The binder covered a surface of the mRNA interferase YafQ made up of a charged helix, a run of strands bearing both aliphatic and polar side chains, and a loop with aromatic residues. It was a 124-residue nanobody, numbered here sequentially along the chain rather than by an antibody scheme. All structures and binding effects below were computed, and would need experiments to confirm them.

Target sequence: MRLAISKEYKRDLRKIAPEILSSAEFAEVLHCLHGEKPLPAQYRDHALTGNWQGFRDCHIKNDLVLIYKIEAEQLILVRLGSHSELFG

Starting nanobody: QVQLVESGGGLVQAGGSLRLSCAASGFTVSDYSMGWYRQAPGKQRELVAAITDDGITNYGDSVKGRFTISRGNAKNTVYLQMNSLSVEDTAVYYCARAHDYEDSGRIGYLAAYWGQGTQVTVSS

Backbone model:
């Protein structure tokens, strides 16, 4: 599966502490999504509705959400941040 | 709260022009890619025009040369100037905030945060 990131995701990454980006949780989520493997239940992966119809989110940590989309054999990472930043 | 409100639709004769406006609140339009989409009855919603945060524009093949997307940053508004309208341009037009991405040298757009739409009807 091809991997792409949005310009917004690139900006979101600058706000995230480096130790979070190198965390086992972050690595596991990306590994599972990119490898088309089921995410462990702890990450609460689910489809979004409303304004985000057609997108999915998962929770890397209690208040760290990844919004992504899988389309035409491509994983697109769209946003990364707190629930309030992304949905508030 | 993010909101997008389209205006400027209506009835126009073929060959005529219309200018659509999309007023945004809850975010700054120049920080995001913005797009105009349209949906004719019985058809899928399609991209008409997009403008990136750094001003790069892209157009659907059927509107290239006739439509122009722009933004007024002072009014936090995105515009679609539509010239040389034909009956095939009849549709509901939607404004959306888009997330652009690159893949193999191409720019793709994923639309989220949609406005309510504005009807454009072109009479022959």
């Amino acid at each position: 599966m091809r991997l792409a990131i949005s310009k917004e995701y690139k900006r979101d990454l600058r706000k995230i502490a480096p130790e979070i980006l190198s965390s086992a949780e972050f690595a596991e989520v990306l590994h599972c999504l990119h490898g088309e493997k089921p995410l462990p239940a702890q990450y609460r992966d689910h489809a979004l509705t409303g304004n985000w119809q057609g997108f999915r989110d998962c929770h890397i940590k209690n208040d760290l959400v990844l919004i992504y989309k899988i389309e035409a054999e491509q994983l697109i990472l769209v946003r990364l941040g707190s629930h309030s930043e992304l949905f508030g | 709260q993010v909101q997008l409100v389209e205006s400027g639709g209506g009835l126009v004769q073929a060959g005529g022009s219309l200018r659509l406006s999309c007023a945004a609140s809850g975010f700054t339009v120049s920080d995001y890619s913005m797009g105009w989409y349209r949906q004719a009855p019985g058809k899928q919603r399609e991209l008409v025009a997009a403008i990136t945060d750094d001003g790069i524009t892209n157009y659907g093949d059927s509107v290239k040369g006739r439509f122009t997307i722009s933004r007024g940053n002072a009014k936090n508004t995105v515009y679609l100037q539509m010239n040389s309208l034909s009956v095939e341009d009849t549709a509901v037009y939607y404004c959306a905030r888009a997330h652009d991405y690159e893949d193999s040298g191409r720019i793709g757009y994923l639309a989220a945060y949609w406005g309510q739409g504005t009807q454009v009807t072109v009479s022959s």

In the starting model, CDR1 and CDR2 met the target's helix at Lys7, Glu8 and Arg11. CDR3 ran from that helix across the strands to the target loop containing Asn51, Trp52 and Phe55. Each mutant carried one edit to the current lead, initially this starting design.

## Mutant 1: position 100

With aspartate 100 changed to proline in CDR3, the binder was predicted to perform like the current lead, which was retained. Asp100 had rested against target Lys7, forming a salt bridge and a hydrogen bond between backbones. Proline can supply neither a charge nor a backbone NH, but the mutant could not be placed reliably, so the tolerance went unexplained.

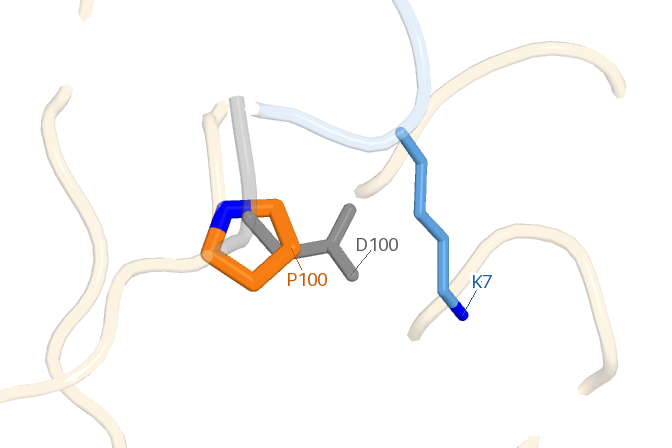
Aspartate 100 to proline, overlaid on the earlier pose near target Lys7, with the old side chain gray, the new one orange and target residues blue. Here and below, any dashes link polar atoms that lie close in one sampled model; a bond that most other predictions lack is treated as absent in the text.

## Mutant 2: position 112

Alanine 112 to proline, in CDR3, seemed to hurt predicted binding and was dropped. The alanine methyl had lain against target Phe55. Proline's ring may have crowded that spot or constrained the loop, although no dependable pose showed this.

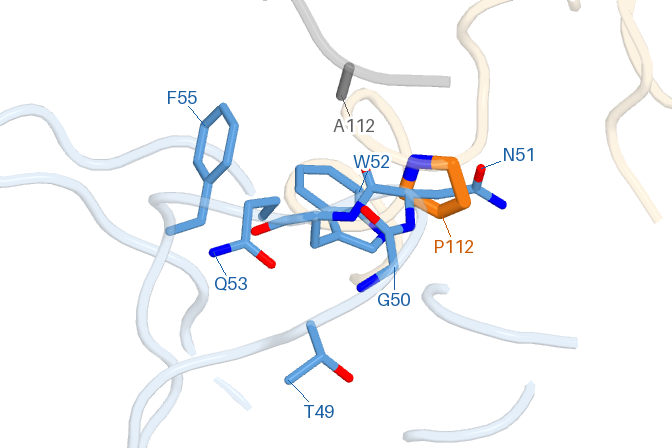
Alanine 112 to proline, overlaid on the earlier pose beside target Asn51, Trp52 and Phe55.

## Mutant 3: position 103

Aspartate 103 to histidine left modelled binding about unchanged and was not adopted. This CDR3 residue exchanged its salt bridge with target Arg2 for packing against Arg2 and Gln74, while keeping a hydrogen bond to Gln74. The added packing may have offset the lost charge pair.

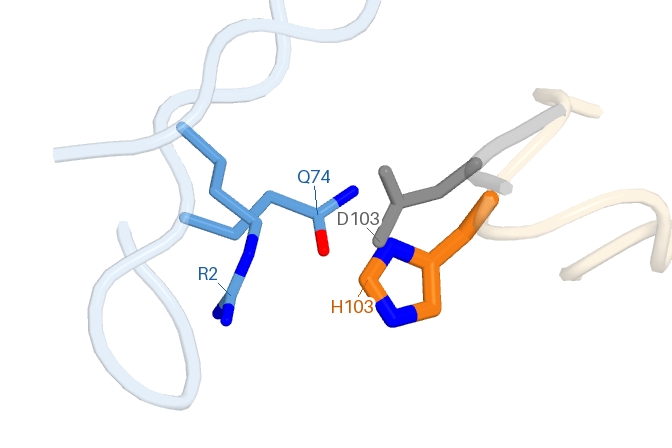
Aspartate 103 to histidine, with target Arg2 and Gln74.

## Mutant 4: position 99

Histidine 99 to phenylalanine, when placed in the current lead, gave a large favorable shift in predicted binding and was carried forward. Either ring at this CDR3 position sat among target Glu8, Trp52, Val78 and Arg79. The less polar phenylalanine probably suited the tryptophan, the valine and the hydrocarbon stems of the charged residues better. Binder Arg97 also gained a salt bridge to target Glu8, which may have contributed.

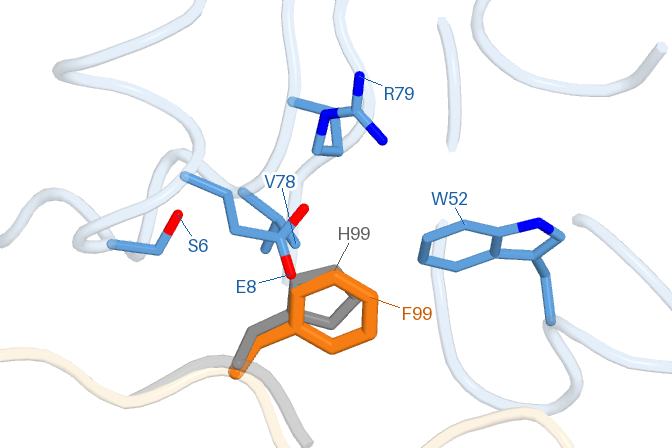
Histidine 99 to phenylalanine, with target Glu8, Trp52, Val78 and Arg79.

## Mutant 5: position 102

With glutamate 102 changed to methionine, the binder underperformed the current lead in the predictions and was set aside. The CDR3 glutamate had only grazed target Ala4 and Ile5, and methionine added just a slight touch on Gln74. Binder Arg97 lost its salt bridge to target Glu8, suggesting an indirect cost.

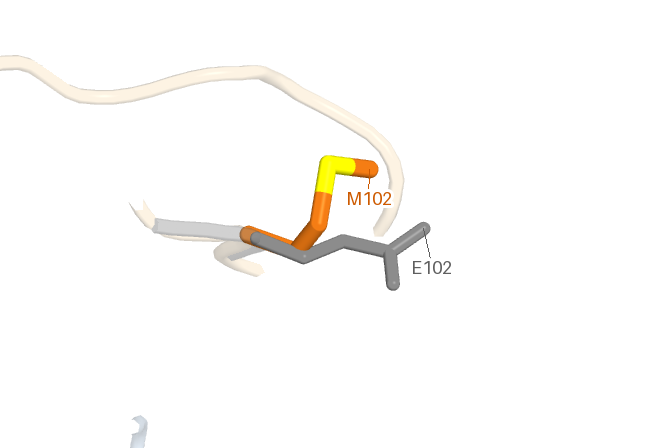
Glutamate 102 to methionine, with no target residue near enough to draw.

## Mutant 6: position 112

Alanine 112 to proline, now alongside binder Phe99, seemed to hurt computed binding severely and was discarded. In this lead, the alanine contacted target Trp52 as well as Phe55. The mutant's placement was again uncertain, but a loss in both backgrounds suggested that proline's shape or rigidity fitted poorly here.

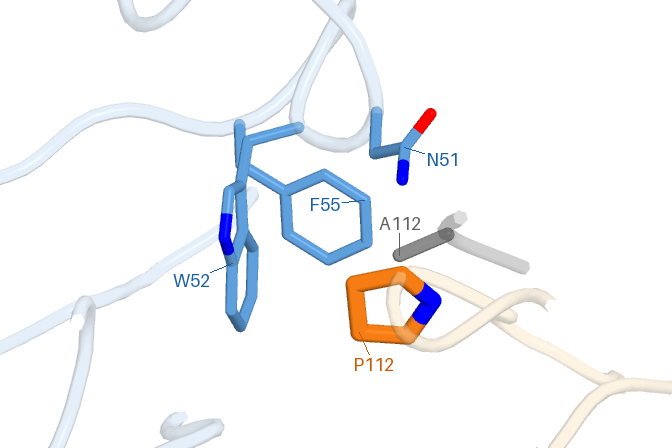
Alanine 112 to proline, with target Asn51, Trp52 and Phe55.

## Mutant 7: position 101

Tyrosine 101 to leucine greatly weakened predicted binding, so tyrosine stayed. Its ring had reached from CDR3 to Ala4 and Ile76 on the target's strands. Leucine yielded no trustworthy pose; a shorter, branched side chain may have been unable to cover that patch as a flat ring did.

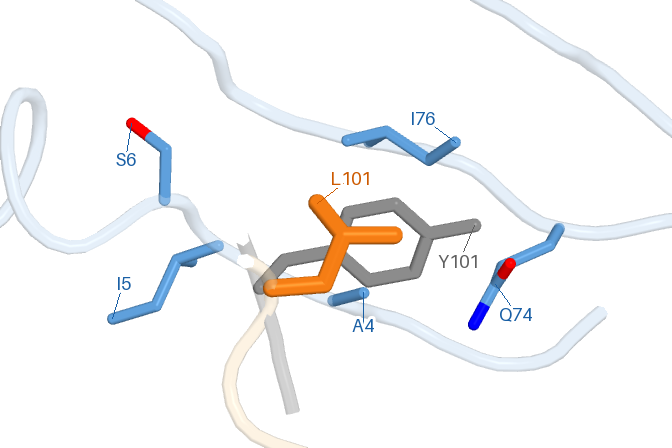
Tyrosine 101 to leucine, with target Ala4, Ile5, Ser6, Gln74 and Ile76.

## Mutant 8: position 110

Leucine 110 to asparagine, introduced into the current lead, shifted modelled binding sharply for the worse and was not kept. The CDR3 leucine had nestled against target Phe55, Lys69 and Ile76, whereas asparagine retained only Phe55. It probably suffered from giving up packing while its polar amide found no hydrogen bond on the target in return.

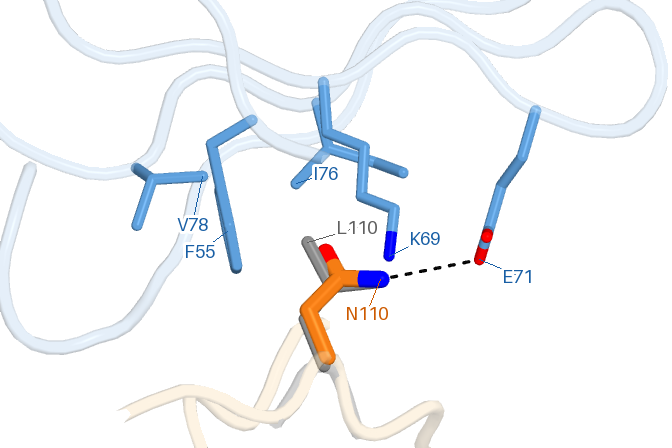
Leucine 110 to asparagine, with target Phe55, Lys69 and Ile76.

## Mutant 9: position 101

With tyrosine 101 changed to methionine, the binder was predicted to fall far short of the current lead, which stood. The model left it unclear whether methionine could reach the ring's partners, target Ala4 and Ile76. Together with the leucine result, this suggested that hydrophobicity alone could not replace tyrosine.

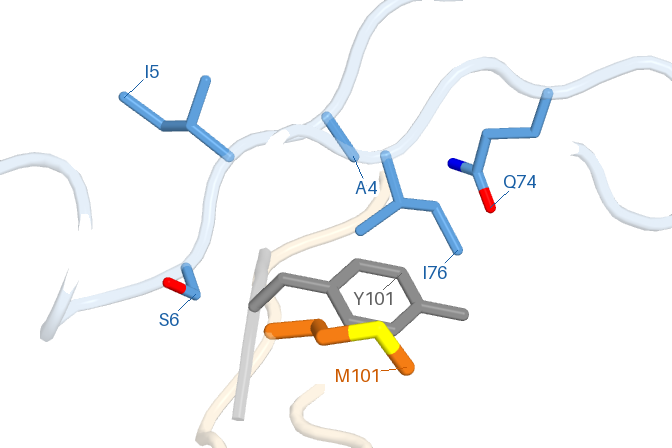
Tyrosine 101 to methionine, with target Ala4, Ile5, Ser6, Gln74 and Ile76.

## Mutant 10: position 110

Leucine 110 to threonine seemed to help predicted binding and joined Phe99 in the current lead. Like asparagine, threonine stayed against target Phe55 and gave up packing on Lys69 and Ile76, but it also formed a hydrogen bond to Lys69. A compact side chain bearing both a methyl and a hydroxyl plausibly suited this boundary between aromatic and charged surface.

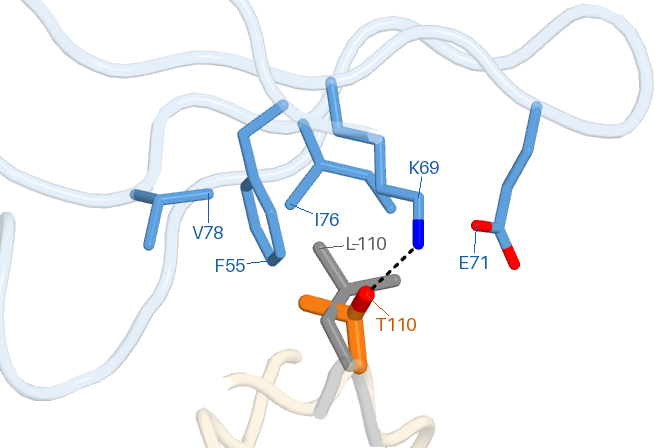
Leucine 110 to threonine, with target Phe55, Lys69 and Ile76.

## Mutant 11: position 111

Alanine 111 to valine greatly weakened computed binding and was rejected. Both side chains merely brushed target Phe55. Elsewhere, binder Arg97 lost its salt bridge to target Glu8 and its proximity to Arg79, binder Tyr113 lost its backbone hydrogen bond with target Asn51, and binder Asp100 came near the like-charged Glu8. The branched valine may have reshaped CDR3.

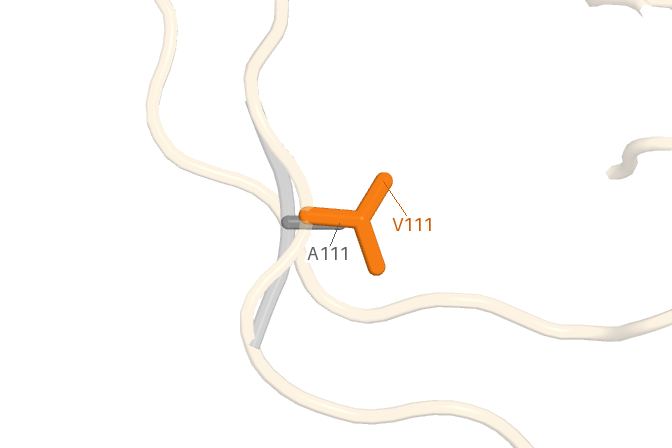
Alanine 111 to valine, with no target residue near enough to draw.

## Mutant 12: position 100

Aspartate 100 to leucine, when placed in the current lead, shifted predicted binding unfavorably and was left out. Leucine preserved the packing and backbone hydrogen bond with target Lys7; the starting salt bridge was already absent from this lead. Binder Asp31 gained a backbone hydrogen bond to target Arg11, and binder Asp103 gained packing against target Gln74. These contacts did not explain the decline.

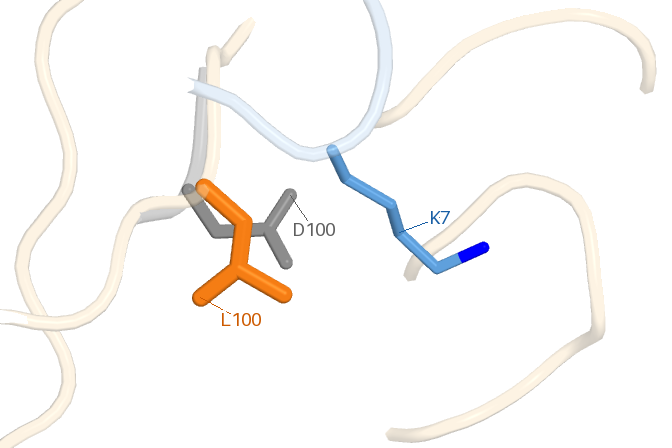
Aspartate 100 to leucine, with target Lys7.

## Mutant 13: position 99

With phenylalanine 99 changed to tyrosine, the binder performed far below the current lead in the predictions, so phenylalanine remained. The ring still lay among target Glu8, Trp52, Val78 and Arg79. However, Glu8 lost its packing with binder Tyr32 and its salt bridge with binder Arg97, and now lay near the binder's negatively charged Asp100. As the histidine comparison had suggested, this site appeared to prefer a ring without polar groups.

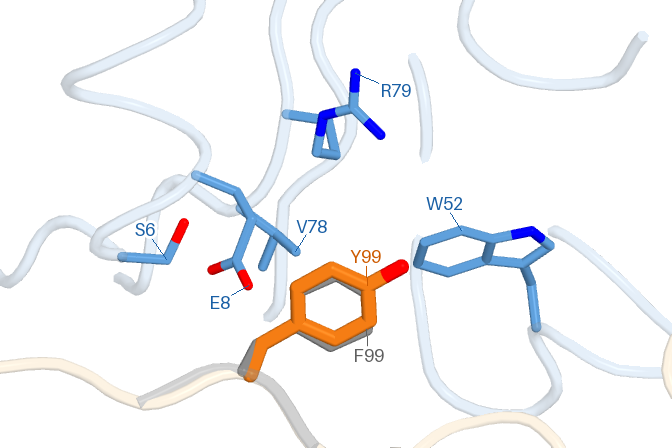
Phenylalanine 99 to tyrosine, with target Glu8, Trp52, Val78 and Arg79.

## Mutant 14: position 103

Aspartate 103 to glutamate seemed to matter little for modelled binding, and aspartate was retained. The longer acid kept both the salt bridge to target Arg2 and the hydrogen bond to target Gln74. Those flexible partners could presumably accommodate the extra methylene.

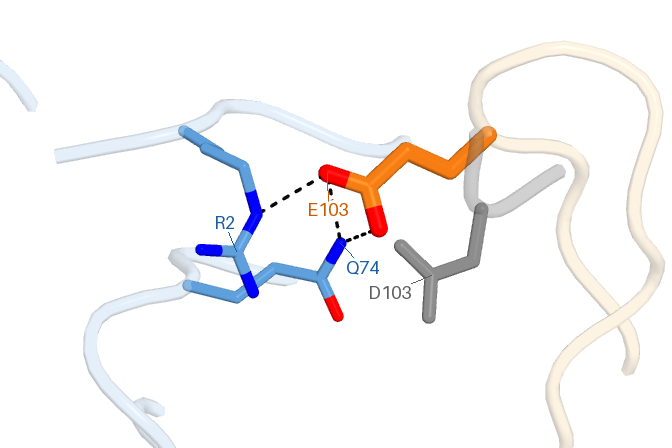
Aspartate 103 to glutamate, with target Arg2 and Gln74.

## Mutant 15: position 97

Arginine 97 to tryptophan weakened predicted binding by a wide margin and was dropped. The CDR3 arginine had paired with target Glu8 while lying near the like charge of target Arg79. Tryptophan removed any repulsion, but the lost charge pair or added bulk may have cost more. Its pose was too uncertain to tell.

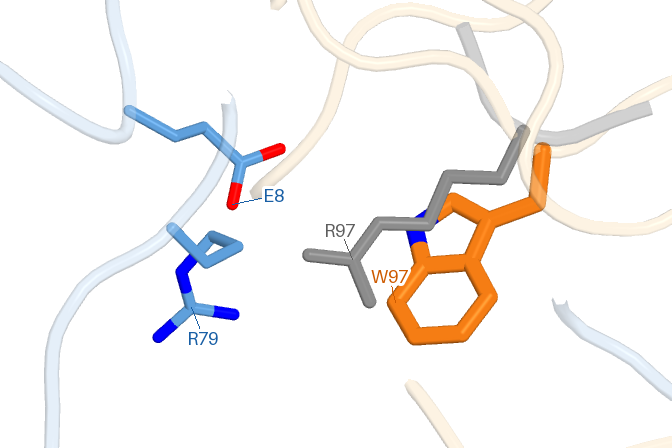
Arginine 97 to tryptophan, overlaid on the earlier pose near target Glu8 and Arg79.

## Mutant 16: position 104

Serine 104 to aspartate, placed in the current lead's CDR3, moved computed binding in an unfavorable direction and was not adopted. Serine had made glancing contact with target Arg2. Despite its complementary charge, aspartate formed no lasting contact with the target, and so small a change left the decline largely unexplained.

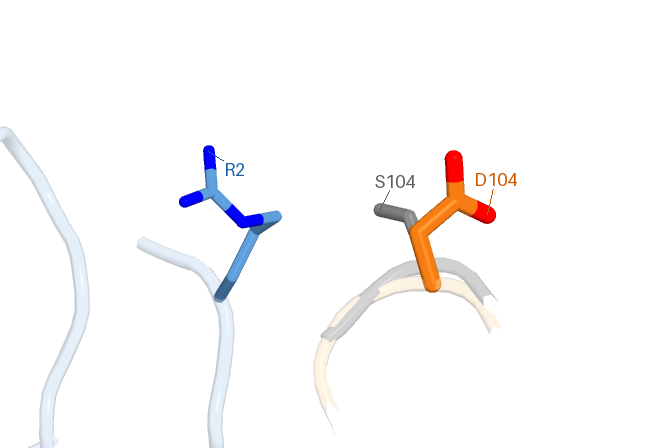
Serine 104 to aspartate, with target Arg2.

## Mutant 17: position 32

With tyrosine 32 changed to histidine in CDR1, the binder was predicted to trail far behind the current lead and was discarded. Tyrosine had leaned on Glu8 in the target's helix. The smaller, more polar ring may have covered that residue less well, though the mutant had no reliable placement.

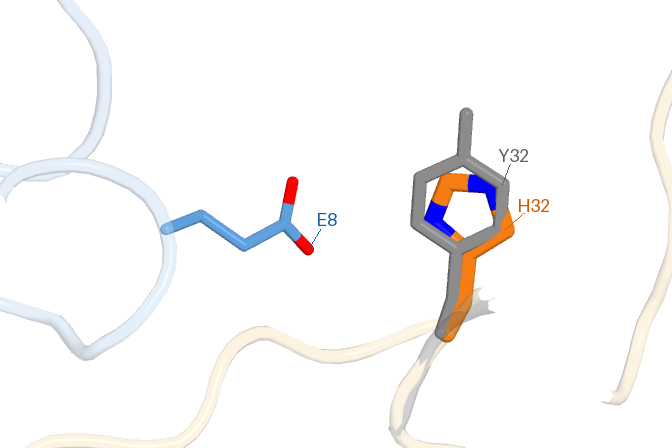
Tyrosine 32 to histidine, overlaid on the earlier pose near target Glu8.

## Mutant 18: position 112

Alanine 112 to threonine seemed to hurt predicted binding greatly, so alanine stayed. Threonine kept contact with target Phe55 and hydrogen-bonded to the backbone of Asn51, but no longer rested on Trp52. Binder Tyr113 lost its own backbone bond to Asn51, and binder Tyr32 and Arg97 lost their hold on target Glu8. New packing of binder Phe99 against target Phe55 and a salt bridge from binder Asp100 to target Lys7 did not compensate. As with proline, a residue larger than alanine may have disturbed the loop's fit.

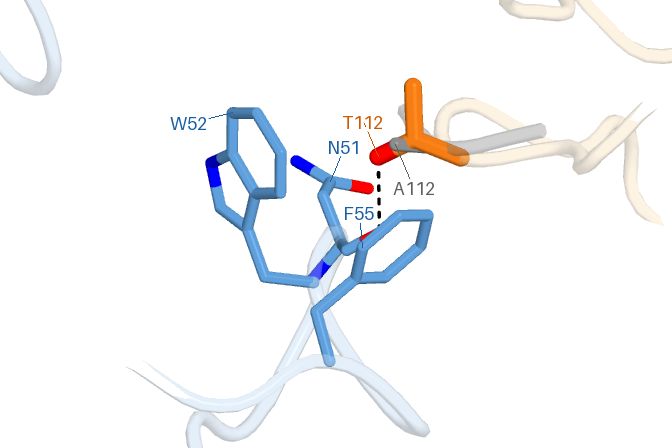
Alanine 112 to threonine, with target Asn51, Trp52 and Phe55.

## The resulting design

The best design overall combined histidine 99 to phenylalanine with leucine 110 to threonine. It was predicted to bind far better than the start, and its interface was modelled with confidence.

Final nanobody: QVQLVESGGGLVQAGGSLRLSCAASGFTVSDYSMGWYRQAPGKQRELVAAITDDGITNYGDSVKGRFTISRGNAKNTVYLQMNSLSVEDTAVYYCARAFDYEDSGRIGYTAAYWGQGTQVTVSS

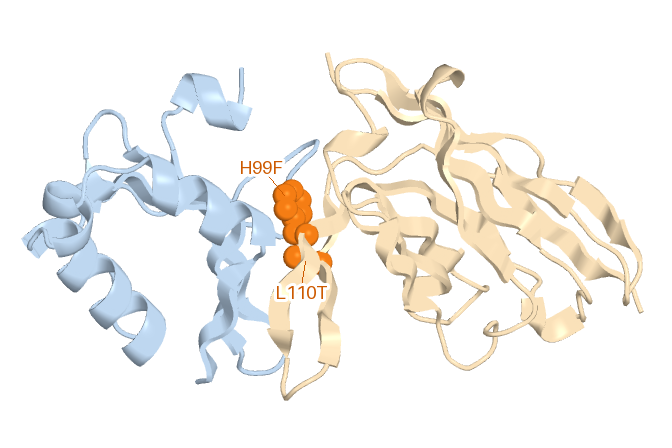
The whole final complex, with the target pale blue, the binder pale orange and the side chains that differ from the start as orange spheres.

## What the predictions favored

The predictions favored a nonpolar aromatic ring at binder position 99, against target Trp52 and Val78, where phenylalanine far outdid histidine and tyrosine. At binder position 110, they favored a compact side chain able to touch target Phe55 while hydrogen-bonding to Lys69. They also supported keeping binder Tyr101 over target Ala4 and Ile76, and binder Tyr32 and Arg97 at target Glu8. The Arg97 salt bridge appeared with the largest gain and vanished in several poorer mutants, although its own contribution was never isolated.

Binder Asp53 and Asp54 supplied negative charge to the target's helix, and binder Tyr113 held target Asn51 and Trp52, but these were never edited. Binder position 103 tolerated both replacements tried, each of which kept the hydrogen bond to target Gln74.

On the binder, the predictions argued against methionine at 102, aspartate at 104 and leucine at 100, although proline at 100 was tolerated in the starting design. Heavier penalties came with aliphatic replacements for Tyr101, asparagine at 110, and larger residues at 111 and 112, where alanine remained the favored choice beside the target's aromatic loop.